# Side-chain substitutions in a minibinder for a DinB family protein

The target is a DinB family protein: MNIELNQVVDDWRYLRNNTKAFINELTDEELNRKMPRPGIDTFMKHFEEMCDVEQAYLDACISGFMEFDCVKENDEYDGSSTKADILSKMQIQDDRIDDIISQYAENKVVWDEDDVKTICSQLRNLCMHETLHIGQLIAFSYTMGISIPEYVVEGWALS

Starting binder: SREYMSKEELEEVLEEAEEAEKKFIEKLSKDGNSPFSIKLAKMFFGGMESELLEVLSNEDYFKEV

Computed backbone of the complex, before any changes:
Amino acid sequence: MNIELNQVVDDWRYLRNNTKAFINELTDEELNRKMPRPGIDTFMKHFEEMCDVEQAYLDACISGFMEFDCVKENDEYDGSSTKADILSKMQIQDDRIDDIISQYAENKVVWDEDDVKTICSQLRNLCMHETLHIGQLIAFSYTMGISIPEYVVEGWALS
Amino acid sequence: SREYMSKEELEEVLEEAEEAEKKFIEKLSKDGNSPFSIKLAKMFFGGMESELLEVLSNEDYFKEV
């Protein structure tokens, strides 16, 4: 296994630990408190979408084709999941990563006729997606007066 | 706290986030971190800043405060 693939898996696990810090530390009320925006307007809706996108990205690593069939439109997430549901989905998908890098490391993922990614590039894009959401969660926290997990504050040098 | 921030408070947060981003990216570059690590940091702060800007642009939100 090459050094780049190991590094992106380490990056993914770090980013997912940021997300899990939020899930574990937010109360049920905070998870469902609404931001003044359309679409994904609660923490829980963010986590629901992030789970679906992870599944889509990892399924594509195996099938060789990027498909978003399991990802809903932004206004279709209802935030009805529990913490346990989200953590279970994340664990299931995160456990697939070791199998993907051991069994499918040489696969390609077709996004479009002229857009074919390596497994490493696919996972880098997944890291970018997770990171974007983590930044948005911080903005939610500031806007709604919710404490940011210390793990996240320290990792990104927030004040 | 369960209290939503005022417009003035969010404007201060946005300014602090932009300054924190500059310092964080400069440190990563100075320490010789990979281009991908820098790209991730830009995405993190970009996500935060764009969301703060969206709230700050919502005139109806601040009429309740």

All structures and binding effects here are computed rather than measured, and may be mistaken.

## Phe44Trp + Glu54Tyr

Problem: Where does Phe44Trp + Glu54Tyr stand in predicted binding relative to the current lead, the starting design?

Solution: Far behind it. In the binder's second helix, Trp44 reaches target Asn18 and Val152 but loses phenylalanine's contacts with Gly135 and Leu158. Along the same helix, Tyr54 rests against target Arg37 and Pro38, which glutamate only grazes. Tryptophan may be too bulky for its site, though neither substitution is tested alone.

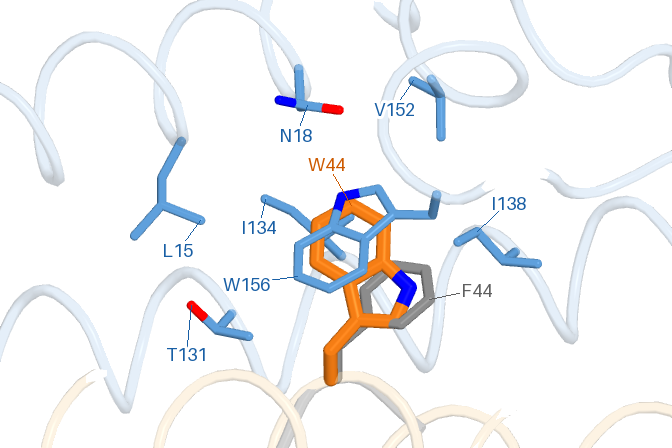
Phe44Trp, with the old side chain gray, the new one orange, and target residues including Asn18, Ile134 and Trp156 blue. Dashes in these pictures mark polar contacts in a single prediction; the text goes by what most predictions agree on, which may be fewer bonds.

## Phe36Met

Problem: Is Phe36Met likely to make the binder stickier toward the target?

Solution: No, it is predicted to be much less sticky. Phe36, early in the binder's second helix, lies against target Arg124, Cys127 and Met128. Methionine loses Cys127, suggesting that a flexible chain covers this surface less well than a broad, rigid ring.

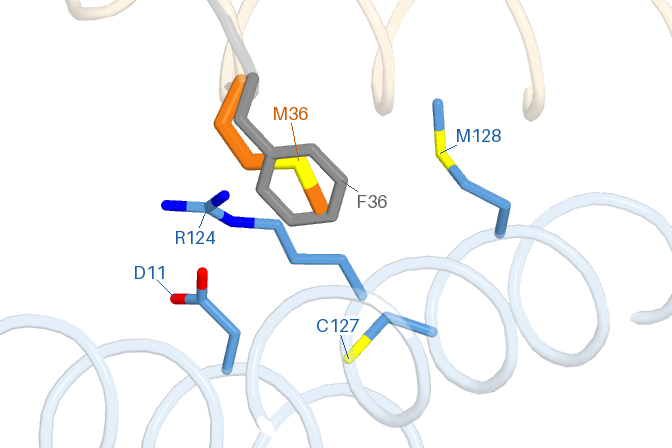
Phe36Met beside target Arg124, Cys127 and Met128.

## Arg2Lys + Gly47Ala

Problem: In the model, does Arg2Lys + Gly47Ala tighten or loosen the complex?

Solution: It tightens the modelled complex, and this candidate becomes the current lead. Ala47 adds a methyl group to the second helix, settling against target Leu132 and Gly135, which glycine hardly reaches. In the binder's opening loop, Lys2 gives up arginine's faint contact with target Gly145. Alanine plausibly fills a gap and steadies the helix, but the gain belongs to the pair.

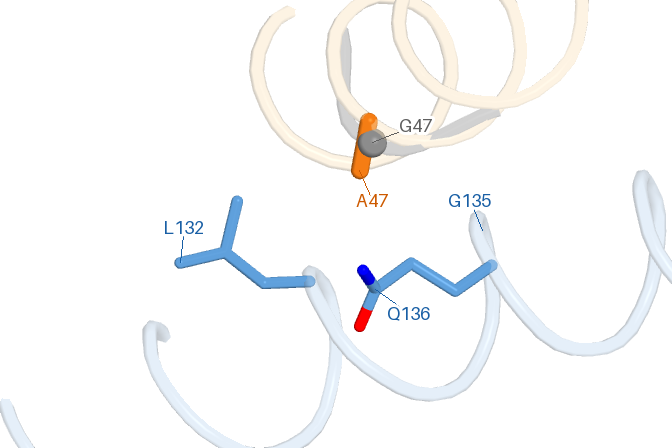
Gly47Ala beside target Leu132, Gly135 and Gln136.

## Phe24Ala + Glu51Phe

Problem: How does Phe24Ala + Glu51Phe compare with the current lead in predicted binding?

Solution: It falls far behind. In the first helix, Ala24 loses the ring's contacts with target Trp156 and Ala157. In the second, Phe51 stays against target Arg37, Ala139 and Phe140 and adds Met35, but forfeits the salt bridge to Arg37 and hydrogen bond to Gln136. Either substitution could account for the decline.

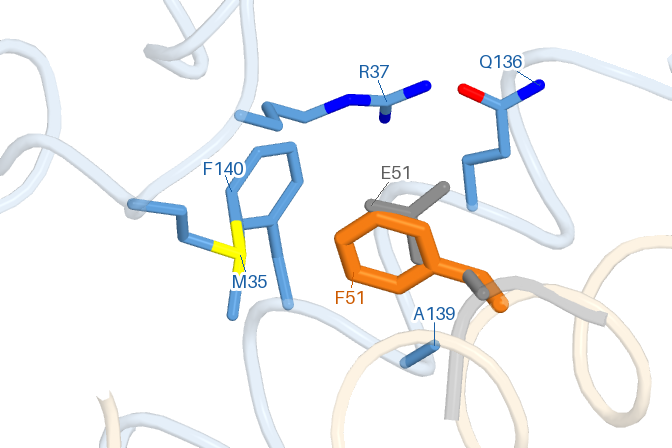
Glu51Phe beside target Met35, Arg37, Gln136 and Phe140.

## Leu40Met

Problem: Is Leu40Met likely to give a stickier binder?

Solution: No, predicted binding is about the same, so leucine stays. In the second helix, Met40 keeps target Asp11, Met128 and Thr131 while trading Cys127 for Leu15. A similarly sized hydrophobic chain seems to do much the same job.

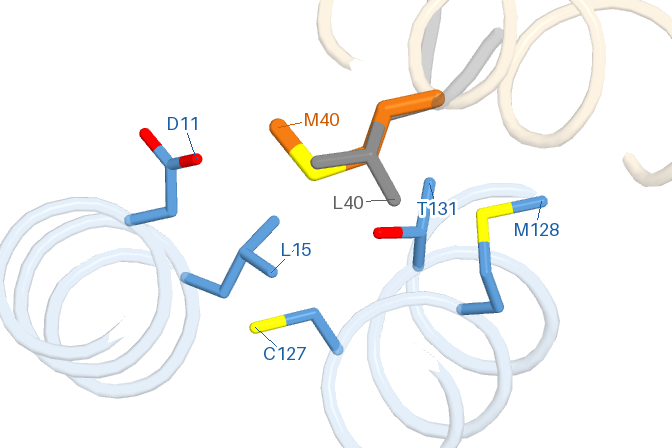
Leu40Met among target Asp11, Leu15, Cys127, Met128 and Thr131.

## Phe36Met with Lys2 and Ala47 in place

Problem: Does Phe36Met tighten or loosen the current lead's modelled complex?

Solution: It greatly loosens the modelled complex. Methionine again keeps target Arg124 and Met128 but loses Cys127, while nearby binder Leu40 loses target Asp11 and Thr131. The ring may help seat this whole end of the helix.

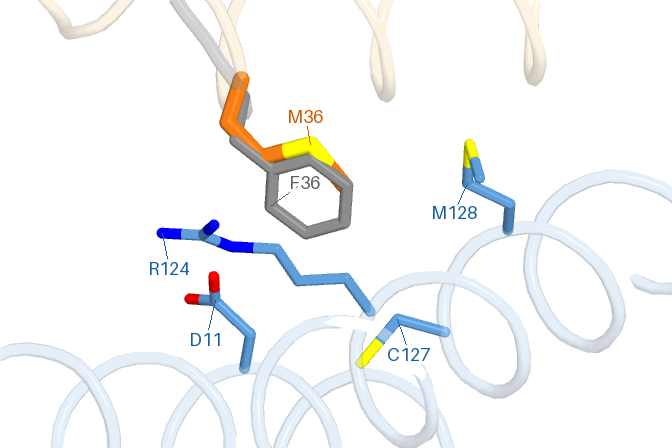
Phe36Met with target Asp11, Arg124, Cys127 and Met128.

## Phe36Val

Problem: Where does Phe36Val stand against the current lead in computed binding?

Solution: Far behind. Valine retains only target Arg124, losing Cys127 and Met128, and binder Leu40 and Phe45 also shed contacts. Being hydrophobic is apparently insufficient here, as this short, branched side chain cannot span the surface that phenylalanine covers.

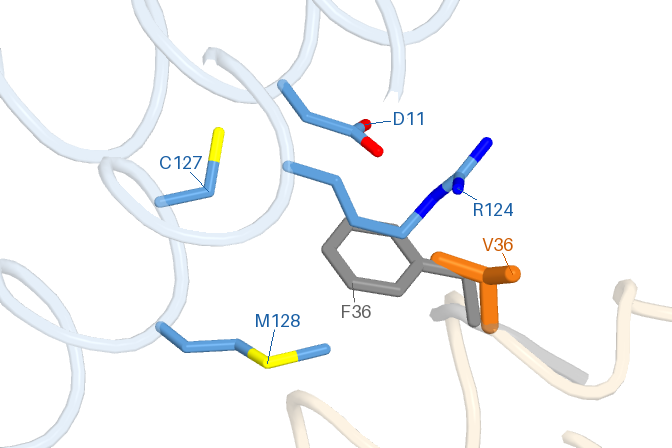
Phe36Val beside target Arg124, Cys127 and Met128.

## Phe44Val

Problem: Is Phe44Val likely to make the binder stickier?

Solution: Yes, it is predicted to be stickier, and Val44 joins the current lead. Valine gives up target Ile134, Gly135, Ile138 and Leu158, keeps Trp156 and gains Thr131. Meanwhile, binder Phe24, Leu40 and Ala41 newly reach target Gly155, Leu15 and Trp156, respectively. A smaller side chain may let its neighbours settle closer, outweighing its own lost contacts.

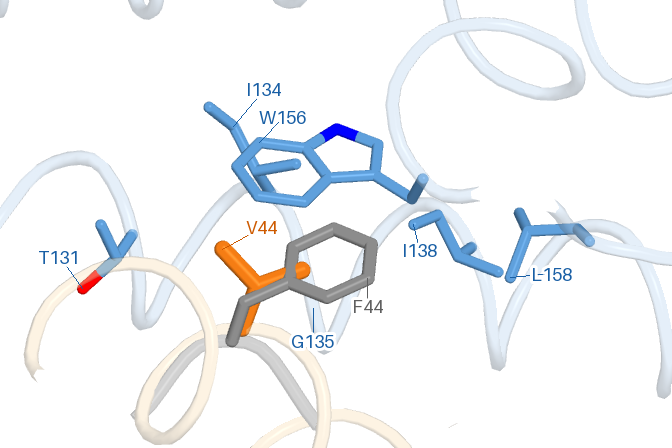
Phe44Val among target Thr131, Ile134, Ile138 and Trp156.

## Tyr4Met

Problem: In the model, does Tyr4Met tighten or loosen the complex?

Solution: Neither; the modelled complex is about as tight, and tyrosine stays. In the opening loop, Tyr4 touches target Met144 and hydrogen-bonds to the backbone of target Lys34, whereas methionine merely brushes target Thr143. The lost contacts do not explain the unchanged result and may contribute little.

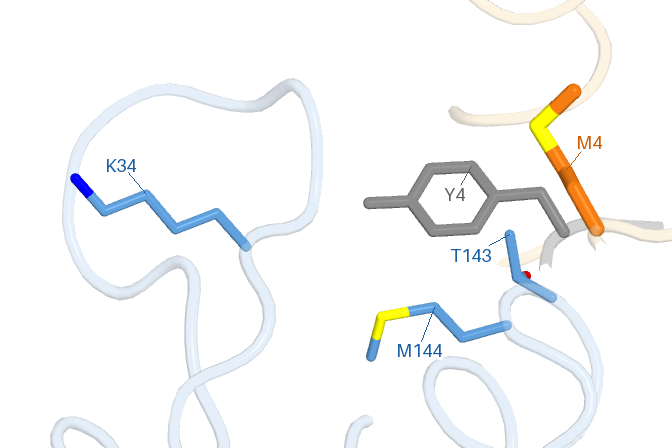
Tyr4Met near target Lys34, Thr143 and Met144.

## Val13Trp

Problem: Where does Val13Trp place relative to the current lead in predicted binding?

Solution: Behind it. Val13, in the first helix, leans on target Tyr142. Tryptophan preserves that contact and adds a hydrogen bond to the same residue, so contacts alone do not explain the decline. Accommodating the large ring may cost more than the bond returns.

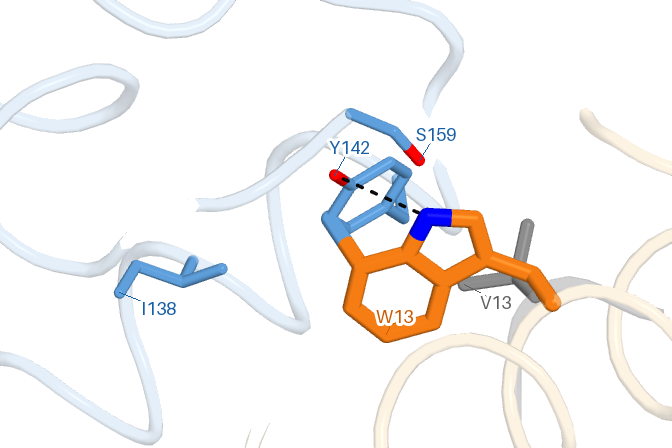
Val13Trp beside target Ile138, Tyr142 and Ser159.

## Val13Tyr + Phe36Met

Problem: Is Val13Tyr + Phe36Met likely to make the binder stickier toward the target?

Solution: No, this candidate is expected to be much less sticky. Tyr13 meets target Tyr142 as valine does, but Met36 keeps only target Arg124, losing Cys127 and Met128. Binder Met5, Lys39 and Leu40 lose contacts too. Phe36Met is the likelier cause given its effect alone, although tyrosine may contribute.

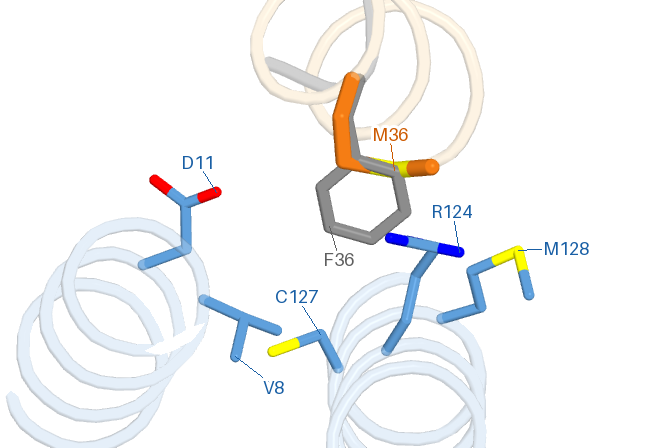
Phe36Met with target Val8, Arg124, Cys127 and Met128.

## Phe36Ile + Ala47Arg

Problem: Does Phe36Ile + Ala47Arg tighten or loosen the computed complex?

Solution: It loosens the computed complex. Ile36 leaves the ring's site on target Arg124, Cys127 and Met128 for Tyr14, Leu15 and Trp156, indicating a shifted binder. Arg47 retains target Leu132 and Gly135 and adds Gln136. Losing the ring, fitting a long charged chain into alanine's space, or both could drive the shift.

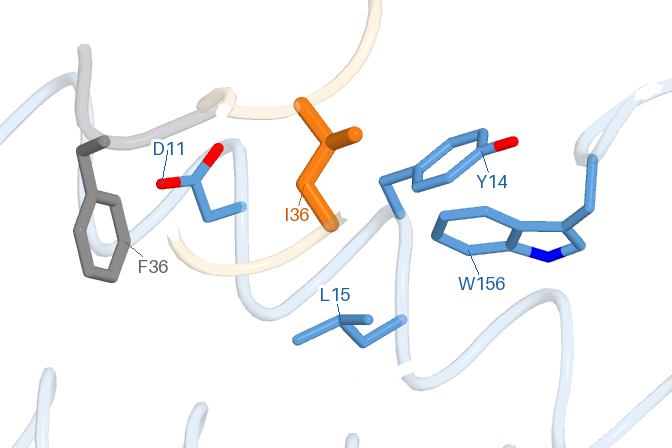
Phe36Ile near target Tyr14, Leu15 and Trp156, with the old binder overlaid on the new pose.

## Met5Leu + Lys39Gln

Problem: Where does Met5Leu + Lys39Gln stand in predicted binding?

Solution: About level with the current lead, which is retained. In the opening loop, Leu5 preserves methionine's contact with target Tyr142 and its backbone-to-backbone hydrogen bond with target Thr143, a bond that needs no particular side chain. In the second helix, Gln39 only skims target Met128, suggesting that lysine's fuller contact there is dispensable.

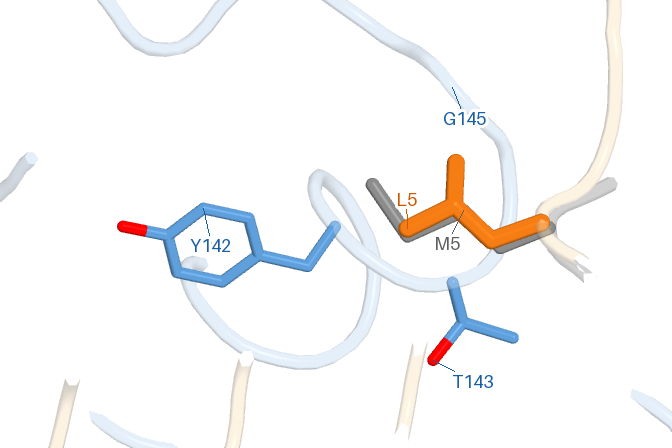
Met5Leu beside target Tyr142, Thr143 and Gly145.

## Glu3Ile + Leu10Phe

Problem: Is Glu3Ile + Leu10Phe likely to give a stickier binder?

Solution: No, it is predicted to be less sticky. In the opening loop, Ile3 meets target Pro36 and Thr143, whereas glutamate scarcely engages the target. In the first helix, Phe10 keeps target Thr143 but loses Tyr142. Binder Met5 also loses target Tyr142 and its backbone bond to Thr143, so the pair may unseat the loop.

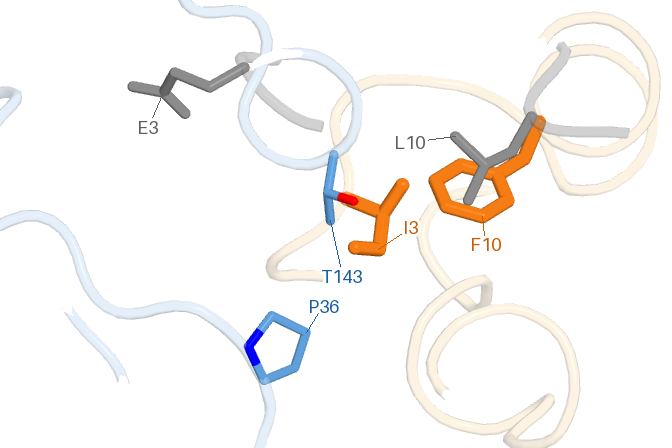
Glu3Ile + Leu10Phe near target Pro36 and Thr143, with the old binder overlaid on the new pose.

## Leu40Met + Val44Ser

Problem: In the model, does Leu40Met + Val44Ser tighten or loosen the complex?

Solution: It loosens the modelled complex. Ser44 keeps valine's partners and adds a hydrogen bond to the backbone of target Gly135, but Met40 loses target Leu15, Cys127 and Met128. The contacts that binder Phe24 and Ala41 gain with Val44 also disappear. Since Leu40Met alone is neutral in an earlier lead, burying a polar serine may be the cost, though this candidate does not isolate it.

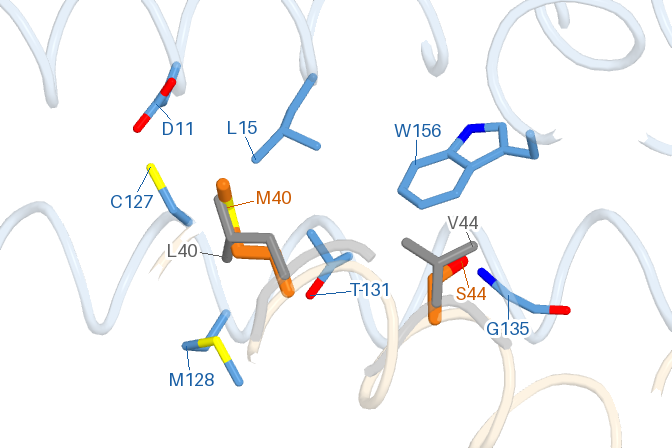
Leu40Met + Val44Ser among target Leu15, Met128, Thr131, Gly135 and Trp156.

## Glu3Tyr + Glu51Met

Problem: How does Glu3Tyr + Glu51Met compare with the current lead in computed binding?

Solution: It is roughly level and is not carried forward. Tyr3, like glutamate, hardly reaches the target. Met51 stays against target Arg37, Ala139 and Phe140 without the salt bridge to Arg37 or hydrogen bond to Gln136. Binder Glu54 now forms a salt bridge with target Arg37, which may compensate.

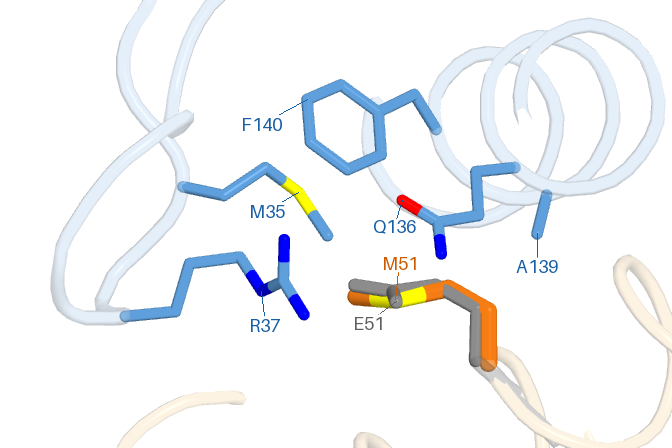
Glu51Met beside target Arg37, Gln136, Ala139 and Phe140.

## Val13Thr

Problem: Is Val13Thr likely to make the binder stickier?

Solution: No, predicted binding is essentially unchanged, and valine stays. Threonine has a similar branched shape and keeps the contact with target Tyr142. Size seems to matter more here than strict hydrophobicity.

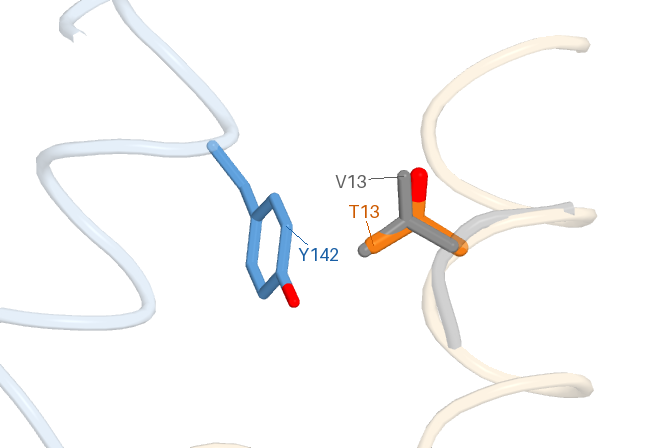
Val13Thr beside target Tyr142.

## What the target wants from a binder

The best design by predicted binding carries Arg2Lys + Phe44Val + Gly47Ala: SKEYMSKEELEEVLEEAEEAEKKFIEKLSKDGNSPFSIKLAKMVFGAMESELLEVLSNEDYFKEV

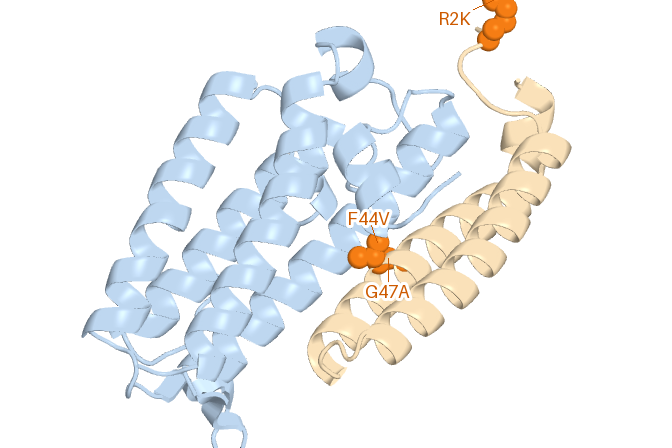
The final complex, with the target pale blue, the binder pale orange and the substituted side chains as orange spheres.

The predictions favor a largely hydrophobic interface centred on the binder's second helix. Their clearest preference is for Phe36, whose ring covers target Arg124, Cys127 and Met128. Further along, they favor leucine or methionine at 40, compact valine at 44 and, on paired evidence, alanine at 47. Binder Glu51 pairs with target Arg37, though methionine appears tolerated when binder Glu54 takes over.

Around this core, binder Phe24 and Phe45 meet target Trp156, while binder Met5, Leu10, Val13 and Met48 gather around target Tyr142. Position 13 suits a small side chain, and positions 4, 5 and 39 tolerate the substitutions tried.

The predictions disfavor replacing the ring at 36 with an aliphatic chain, or placing tryptophan at 13. Paired substitutions also counsel caution with a bulky or polar residue at 44, arginine at 47, removal of the ring at 24 and disturbance of Met5's backbone bond. Overall, they favor side chains sized to let their neighbours fit over those that simply add a contact or hydrogen bond.